Biochemist: The target is a bacterial HTH arsR-type domain-containing protein.

Target sequence: MEFECCGKNSQEAENVAKTYAFLRAVADTNRLKILCVLQGGSKCVCEIVPAVGISDKLASHHLKQLKSIGLLTEQREGNFIRYGLDRKAIKKYKVILNKIIK

Starting minibinder: GEELFERFRFSPQQRRVVEAIMRRFGVSPERVLRTLERNVPPNFLERYARAVREGRNDKLARSLIFFLGRHLGLSLREIERLFREAQ

A model of the two together, with the target as the first chain:
Amino acid sequence: MEFECCGKNSQEAENVAKTYAFLRAVADTNRLKILCVLQGGSKCVCEIVPAVGISDKLASHHLKQLKSIGLLTEQREGNFIRYGLDRKAIKKYKVILNKIIK
Amino acid sequence: GEELFERFRFSPQQRRVVEAIMRRFGVSPERVLRTLERNVPPNFLERYARAVREGRNDKLARSLIFFLGRHLGLSLREIERLFREAQ
Repeated sequence: MEFECCGKNSQEAENVAKTYAFLRAVADTNRLKILCVLQGGSKCVCEIVPAVGISDKLASHHLKQLKSIGLLTEQREGNFIRYGLDRKAIKKYKVILNKIIK
Repeated sequence: GEELFERFRFSPQQRRVVEAIMRRFGVSPERVLRTLERNVPPNFLERYARAVREGRNDKLARSLIFFLGRHLGLSLREIERLFREAQ
């Protein structure tokens, strides 16, 4: 079946795909809580676990999901990784979403 | 005093780290307890209590100590050093 609004190689099709990836990545209560916690600055998993109230394994899983679409920055500090928000990437996703839904 | 350590059942090494943090910032065990209760969601504290009953709180305790030290202004490296010194 063809999706006539968005051609196979059109910019509209790419924008829909990027928006879907973004919305799917943030459509989870714990992932939203992680993003909220990171508004206050970059944090390691050790800080995120108590702040969100989830297990280490679950926090790492969610961070991987958010990282996979480019929403996070990483900075090494000793044996730890500090995760922050990639605010430029997040802004780009919001701009793309606005092209689909005004 | 004893309420903090009775509730969280830190290992000897972990207790030494918490005590070092308390000395550095001049905070009492009661203040630490209050800080954790005010800044850590109740569902984490409930999960922690269950872990204590099961004898499986070591990893959660480590995360909580990092949270405490970071909240009070220590870097991750400073906290890691306190753990190494407390071995």

Structural biologist: All structures and effects of replacements here are computed predictions, not measurements.

Biochemist: The first step is L76I, in binder helix 6. What happens?

Structural biologist: L76 rests against target C44, E77, F80 and R82, with a backbone hydrogen bond to E77. The replacement is predicted to be harmful. The binder has no reliable placement, perhaps because isoleucine's branch near the backbone fits poorly.

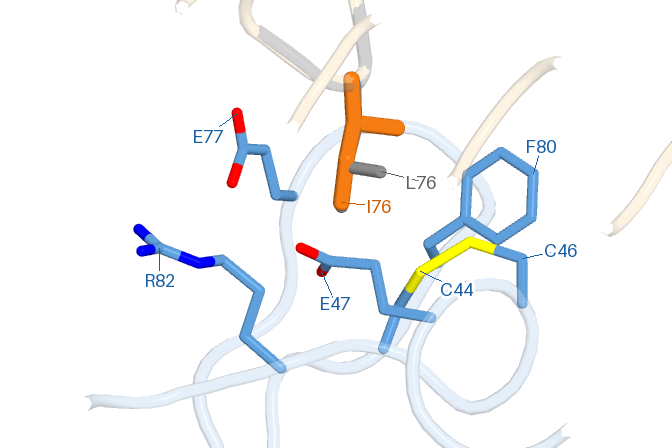
L76I near target C44, E77, F80 and R82, with the old side chain gray, the new one orange and target residues blue. Dashes in these pictures mark polar contacts in a single prediction; the description keeps to bonds found in a majority of the models.

Biochemist: What about R62E, in helix 5?

Structural biologist: R62 only grazes target F80, and reversing its charge is predicted to be harmless. Glutamate makes no lasting contact, suggesting a peripheral position. Only improvements are carried forward, so the parent sequence stays.

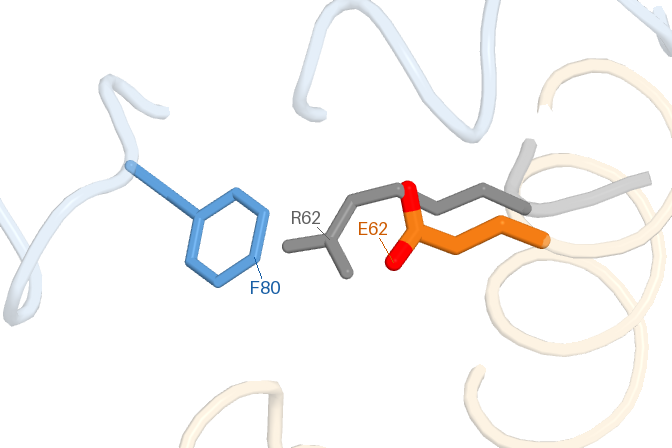
R62E beside target F80.

Biochemist: And R77S, in helix 6?

Structural biologist: Binder R77 brushes target E77 and G78. Serine is predicted to be harmless, without improving on the parent sequence. It makes a backbone hydrogen bond to E77, which apparently adds little.

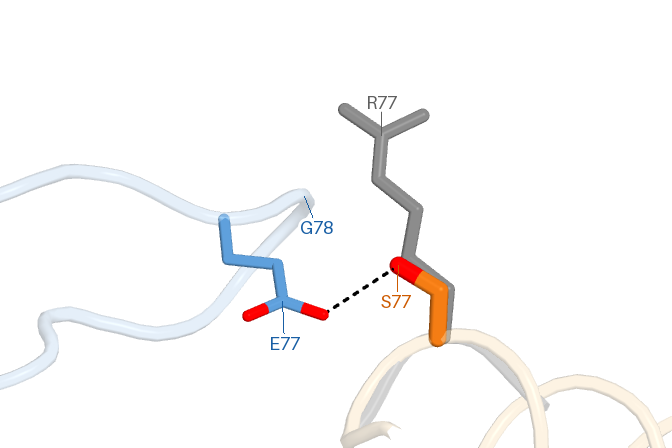
R77S with target E77 and G78.

Biochemist: How does L76W fare?

Structural biologist: It replaces the leucine against target C44, E77, F80 and R82, and is predicted to be harmful. No dependable arrangement emerges. Tryptophan may be too bulky; together with isoleucine, it suggests that shape matters beyond hydrophobicity.

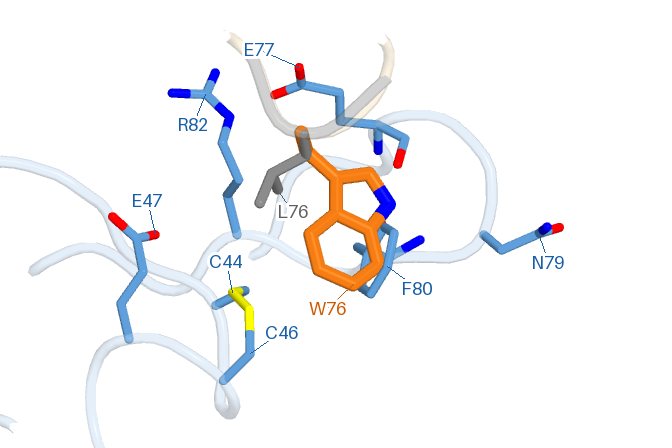
L76W overlaid on the parent's pose, near target C44, E77, F80 and R82.

Biochemist: What does R70N do in helix 5?

Structural biologist: R70 lies against target E47 and forms a salt bridge with it, though close to the target's positive R82. The prediction is that asparagine is harmful. Docking becomes uncertain, plausibly because a short, neutral side chain cannot supply that bridge.

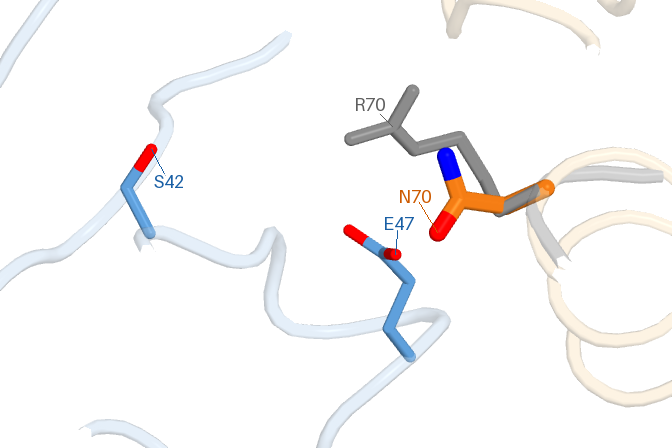
R70N overlaid on the parent's pose, with target S42 and E47.

Biochemist: And F66H, in the same helix?

Structural biologist: F66 contacts target C46 and F80. This step is predicted to be harmful, leaving the binder's position unclear. A smaller, more polar ring probably suits that nonpolar patch less well.

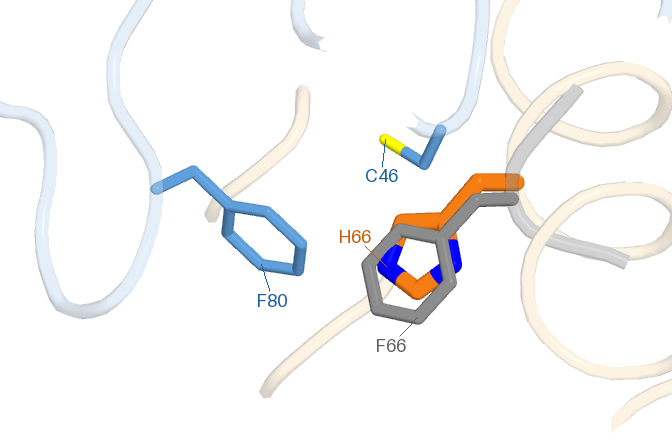
F66H beside target C46 and F80.

Biochemist: What comes of R70H?

Structural biologist: Exchanging the arginine paired with target E47 for histidine is predicted to be harmful. The new contacts are unreliable, but histidine is shorter and mostly uncharged, so it probably loses the pairing.

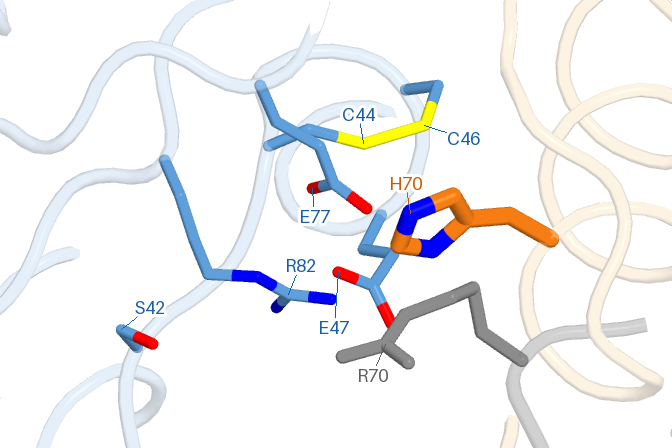
R70H amid target residues including E47 and R82.

Biochemist: And R70P?

Structural biologist: This also removes the salt-bridge partner of target E47, and is predicted to be harmful. No convincing complex results. Proline may distort the helix, although lost charge and reach could explain all three replacements here.

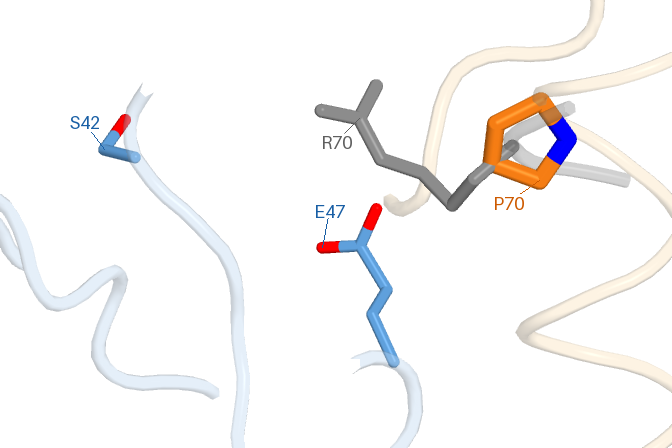
R70P overlaid on the parent's pose, with target S42 and E47.

Biochemist: What about E80N, in helix 6?

Structural biologist: Binder E80 hydrogen-bonds to target N79 and leans on target F80. Asparagine is predicted to be harmful. The binder's placement becomes doubtful, possibly because the shorter side chain cannot maintain both contacts.

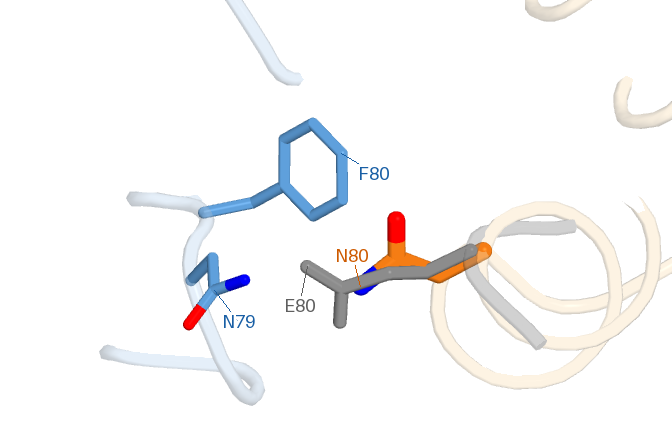
E80N with target N79 and F80.

Biochemist: How does the loop replacement S75R turn out?

Structural biologist: S75 has only glancing contact with target E77. The step is predicted to be harmless, and the parent sequence stands. Arginine also just skims E77, so the opposite charges apparently form no useful pair.

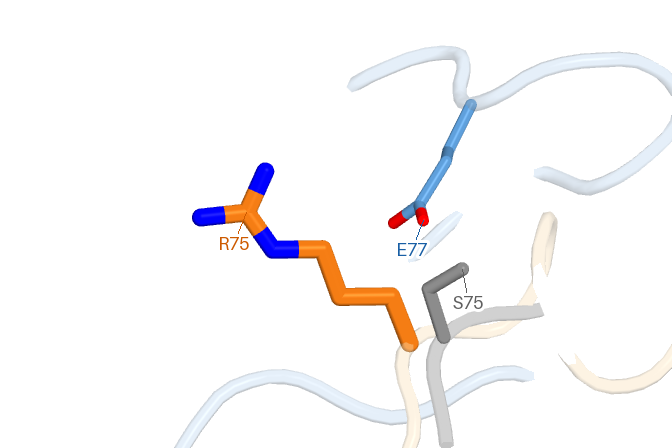
S75R beside target E77.

Biochemist: And E80R?

Structural biologist: Replacing the glutamate that meets target N79 and F80 with arginine is predicted to be harmful. There is no trustworthy docking. Taken with asparagine, this suggests that glutamate's length, charge or both matter.

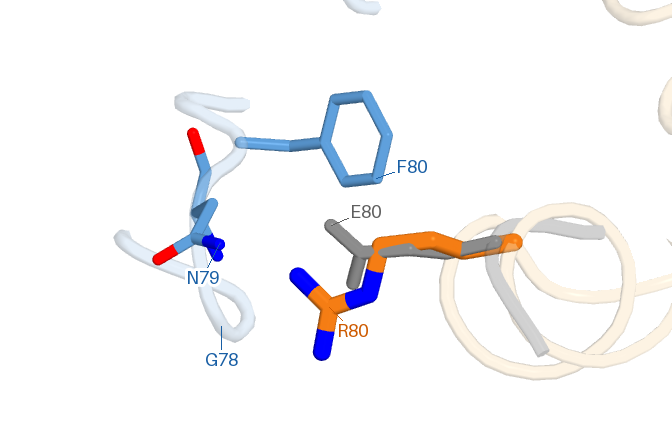
E80R near target G78, N79 and F80.

Biochemist: What happens with V40E?

Structural biologist: V40, in a binder loop, touches target P50. Glutamate is predicted to be harmful. The complex becomes ill defined, perhaps because a charge is costly to bury against proline's nonpolar ring.

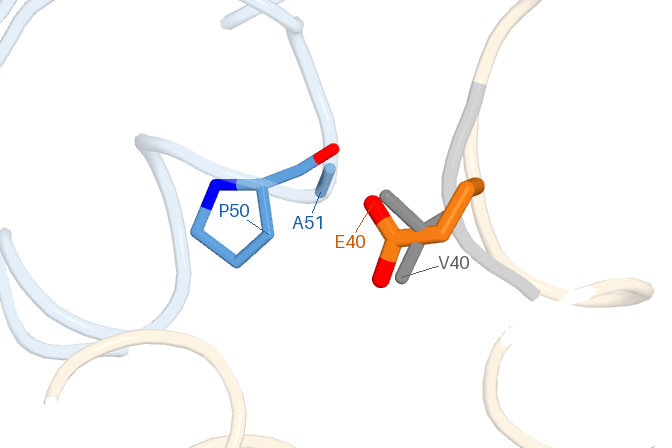
V40E with target P50 and A51.

Biochemist: And F66L?

Structural biologist: This removes the ring against target C46 and F80, and is predicted to be harmful. The binder finds no clear position. Since neither leucine nor histidine substitutes, the patch probably favors a broad, nonpolar aromatic face.

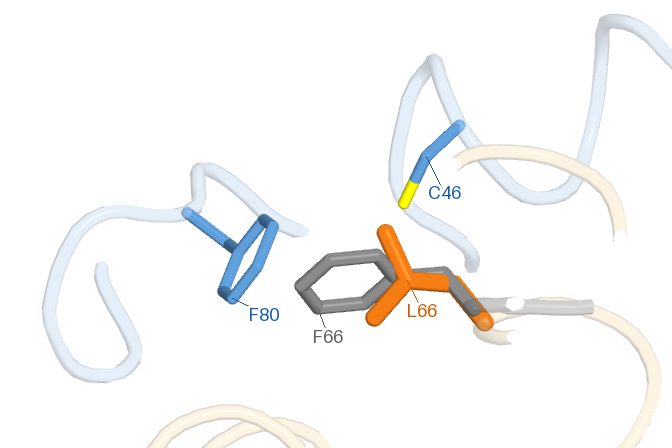
F66L beside target C46 and F80.

Biochemist: What does S63Y do in helix 5?

Structural biologist: S63 touches target C46 and P50. Tyrosine is predicted to be helpful and enters the parent sequence. It keeps those contacts, reaches target V49 and D56, and hydrogen-bonds to D56. Elsewhere, binder R77 settles against target E77. The ring likely covers surface that serine leaves open.

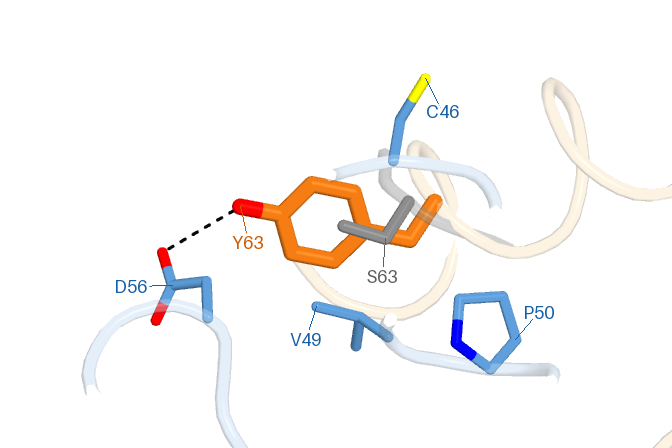
S63Y with target C46, V49, P50 and D56.

Biochemist: How about P41S, on that new parent sequence?

Structural biologist: P41, in a binder loop, rests on target A51. Serine is predicted to be very helpful and is kept alongside Y63. It touches target V52 and forms a backbone-to-backbone hydrogen bond with target P50. Unlike proline, serine has a backbone NH to donate, which may explain the gain. Binder F67 also gains contact with target E47, while binder N43 loses its hydrogen bond to the target's G53 backbone.

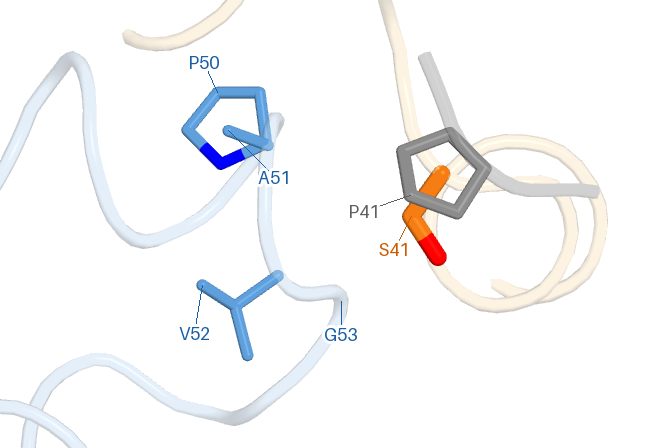
P41S near target P50, A51, V52 and G53.

Biochemist: And F44E, in helix 4?

Structural biologist: In this parent sequence, F44 covers target V49 and P50. The replacement is predicted to be very harmful and is dropped. Glutamate touches the same residues, so contacts alone don't explain it. Putting a charge on a hydrophobic patch is the likely cost.

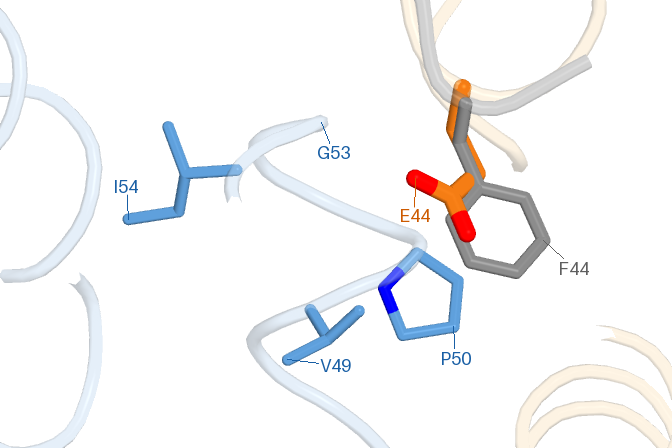
F44E with target V49, P50, G53 and I54.

Biochemist: What about Y63F?

Structural biologist: Y63 lies against target C46, V49, P50 and D56, hydrogen-bonding to D56. Removing its hydroxyl is predicted to be harmless, though no better, so tyrosine stays. Phenylalanine keeps the packing without that bond, and binder R47 gains a hydrogen bond to the target's G53 backbone. The ring therefore seems to supply most of the advantage over serine.

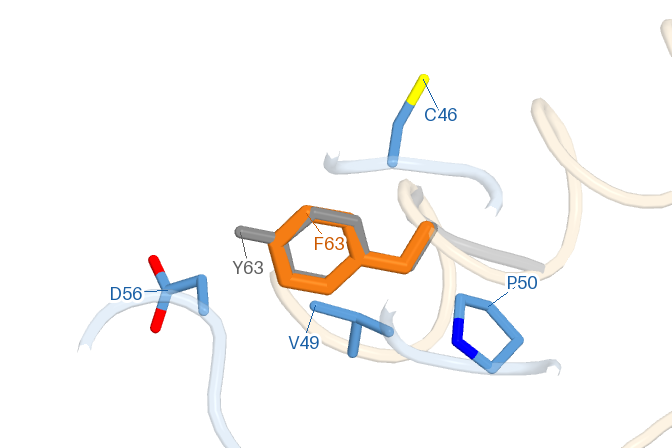
Y63F with target C46, V49, P50 and D56.

Biochemist: Which design is best overall?

Structural biologist: The one carrying P41S+S63Y, predicted to be far better than the start, with a confidently modelled interface.

Its sequence: GEELFERFRFSPQQRRVVEAIMRRFGVSPERVLRTLERNVSPNFLERYARAVREGRNDKLARYLIFFLGRHLGLSLREIERLFREAQ

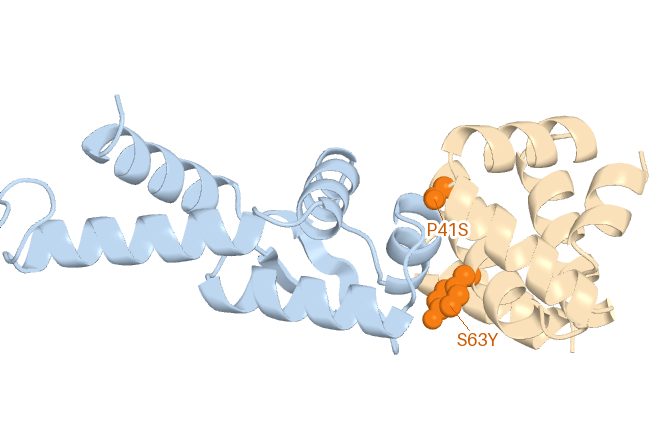
The whole final complex, with the target pale blue, the binder pale orange and the P41S+S63Y side chains as orange spheres.

Biochemist: So what does this target want from a binder?

Structural biologist: The predictions favor nonpolar cover over target C46, V49, P50 and F80, from aromatic rings at binder positions 44, 63 and 66 and valine at 40. At binder position 41 they favor serine over proline, probably for its ability to bond to the target's backbone.

Around that core, they favor binder R70 pairing with target E47, leucine at 76 fitting against target C44, E77, F80 and R82, and glutamate at 80 beside target F80. Binder F67 adds packing and binder K59 forms a salt bridge with target D56, though no step tests either.

Binder positions 62, 75 and 77 each tolerate the replacement tried. The predictions argue against negative charge at 40 or 44, smaller side chains at 66, reshaping L76, and giving up the charge and reach of R70 or E80.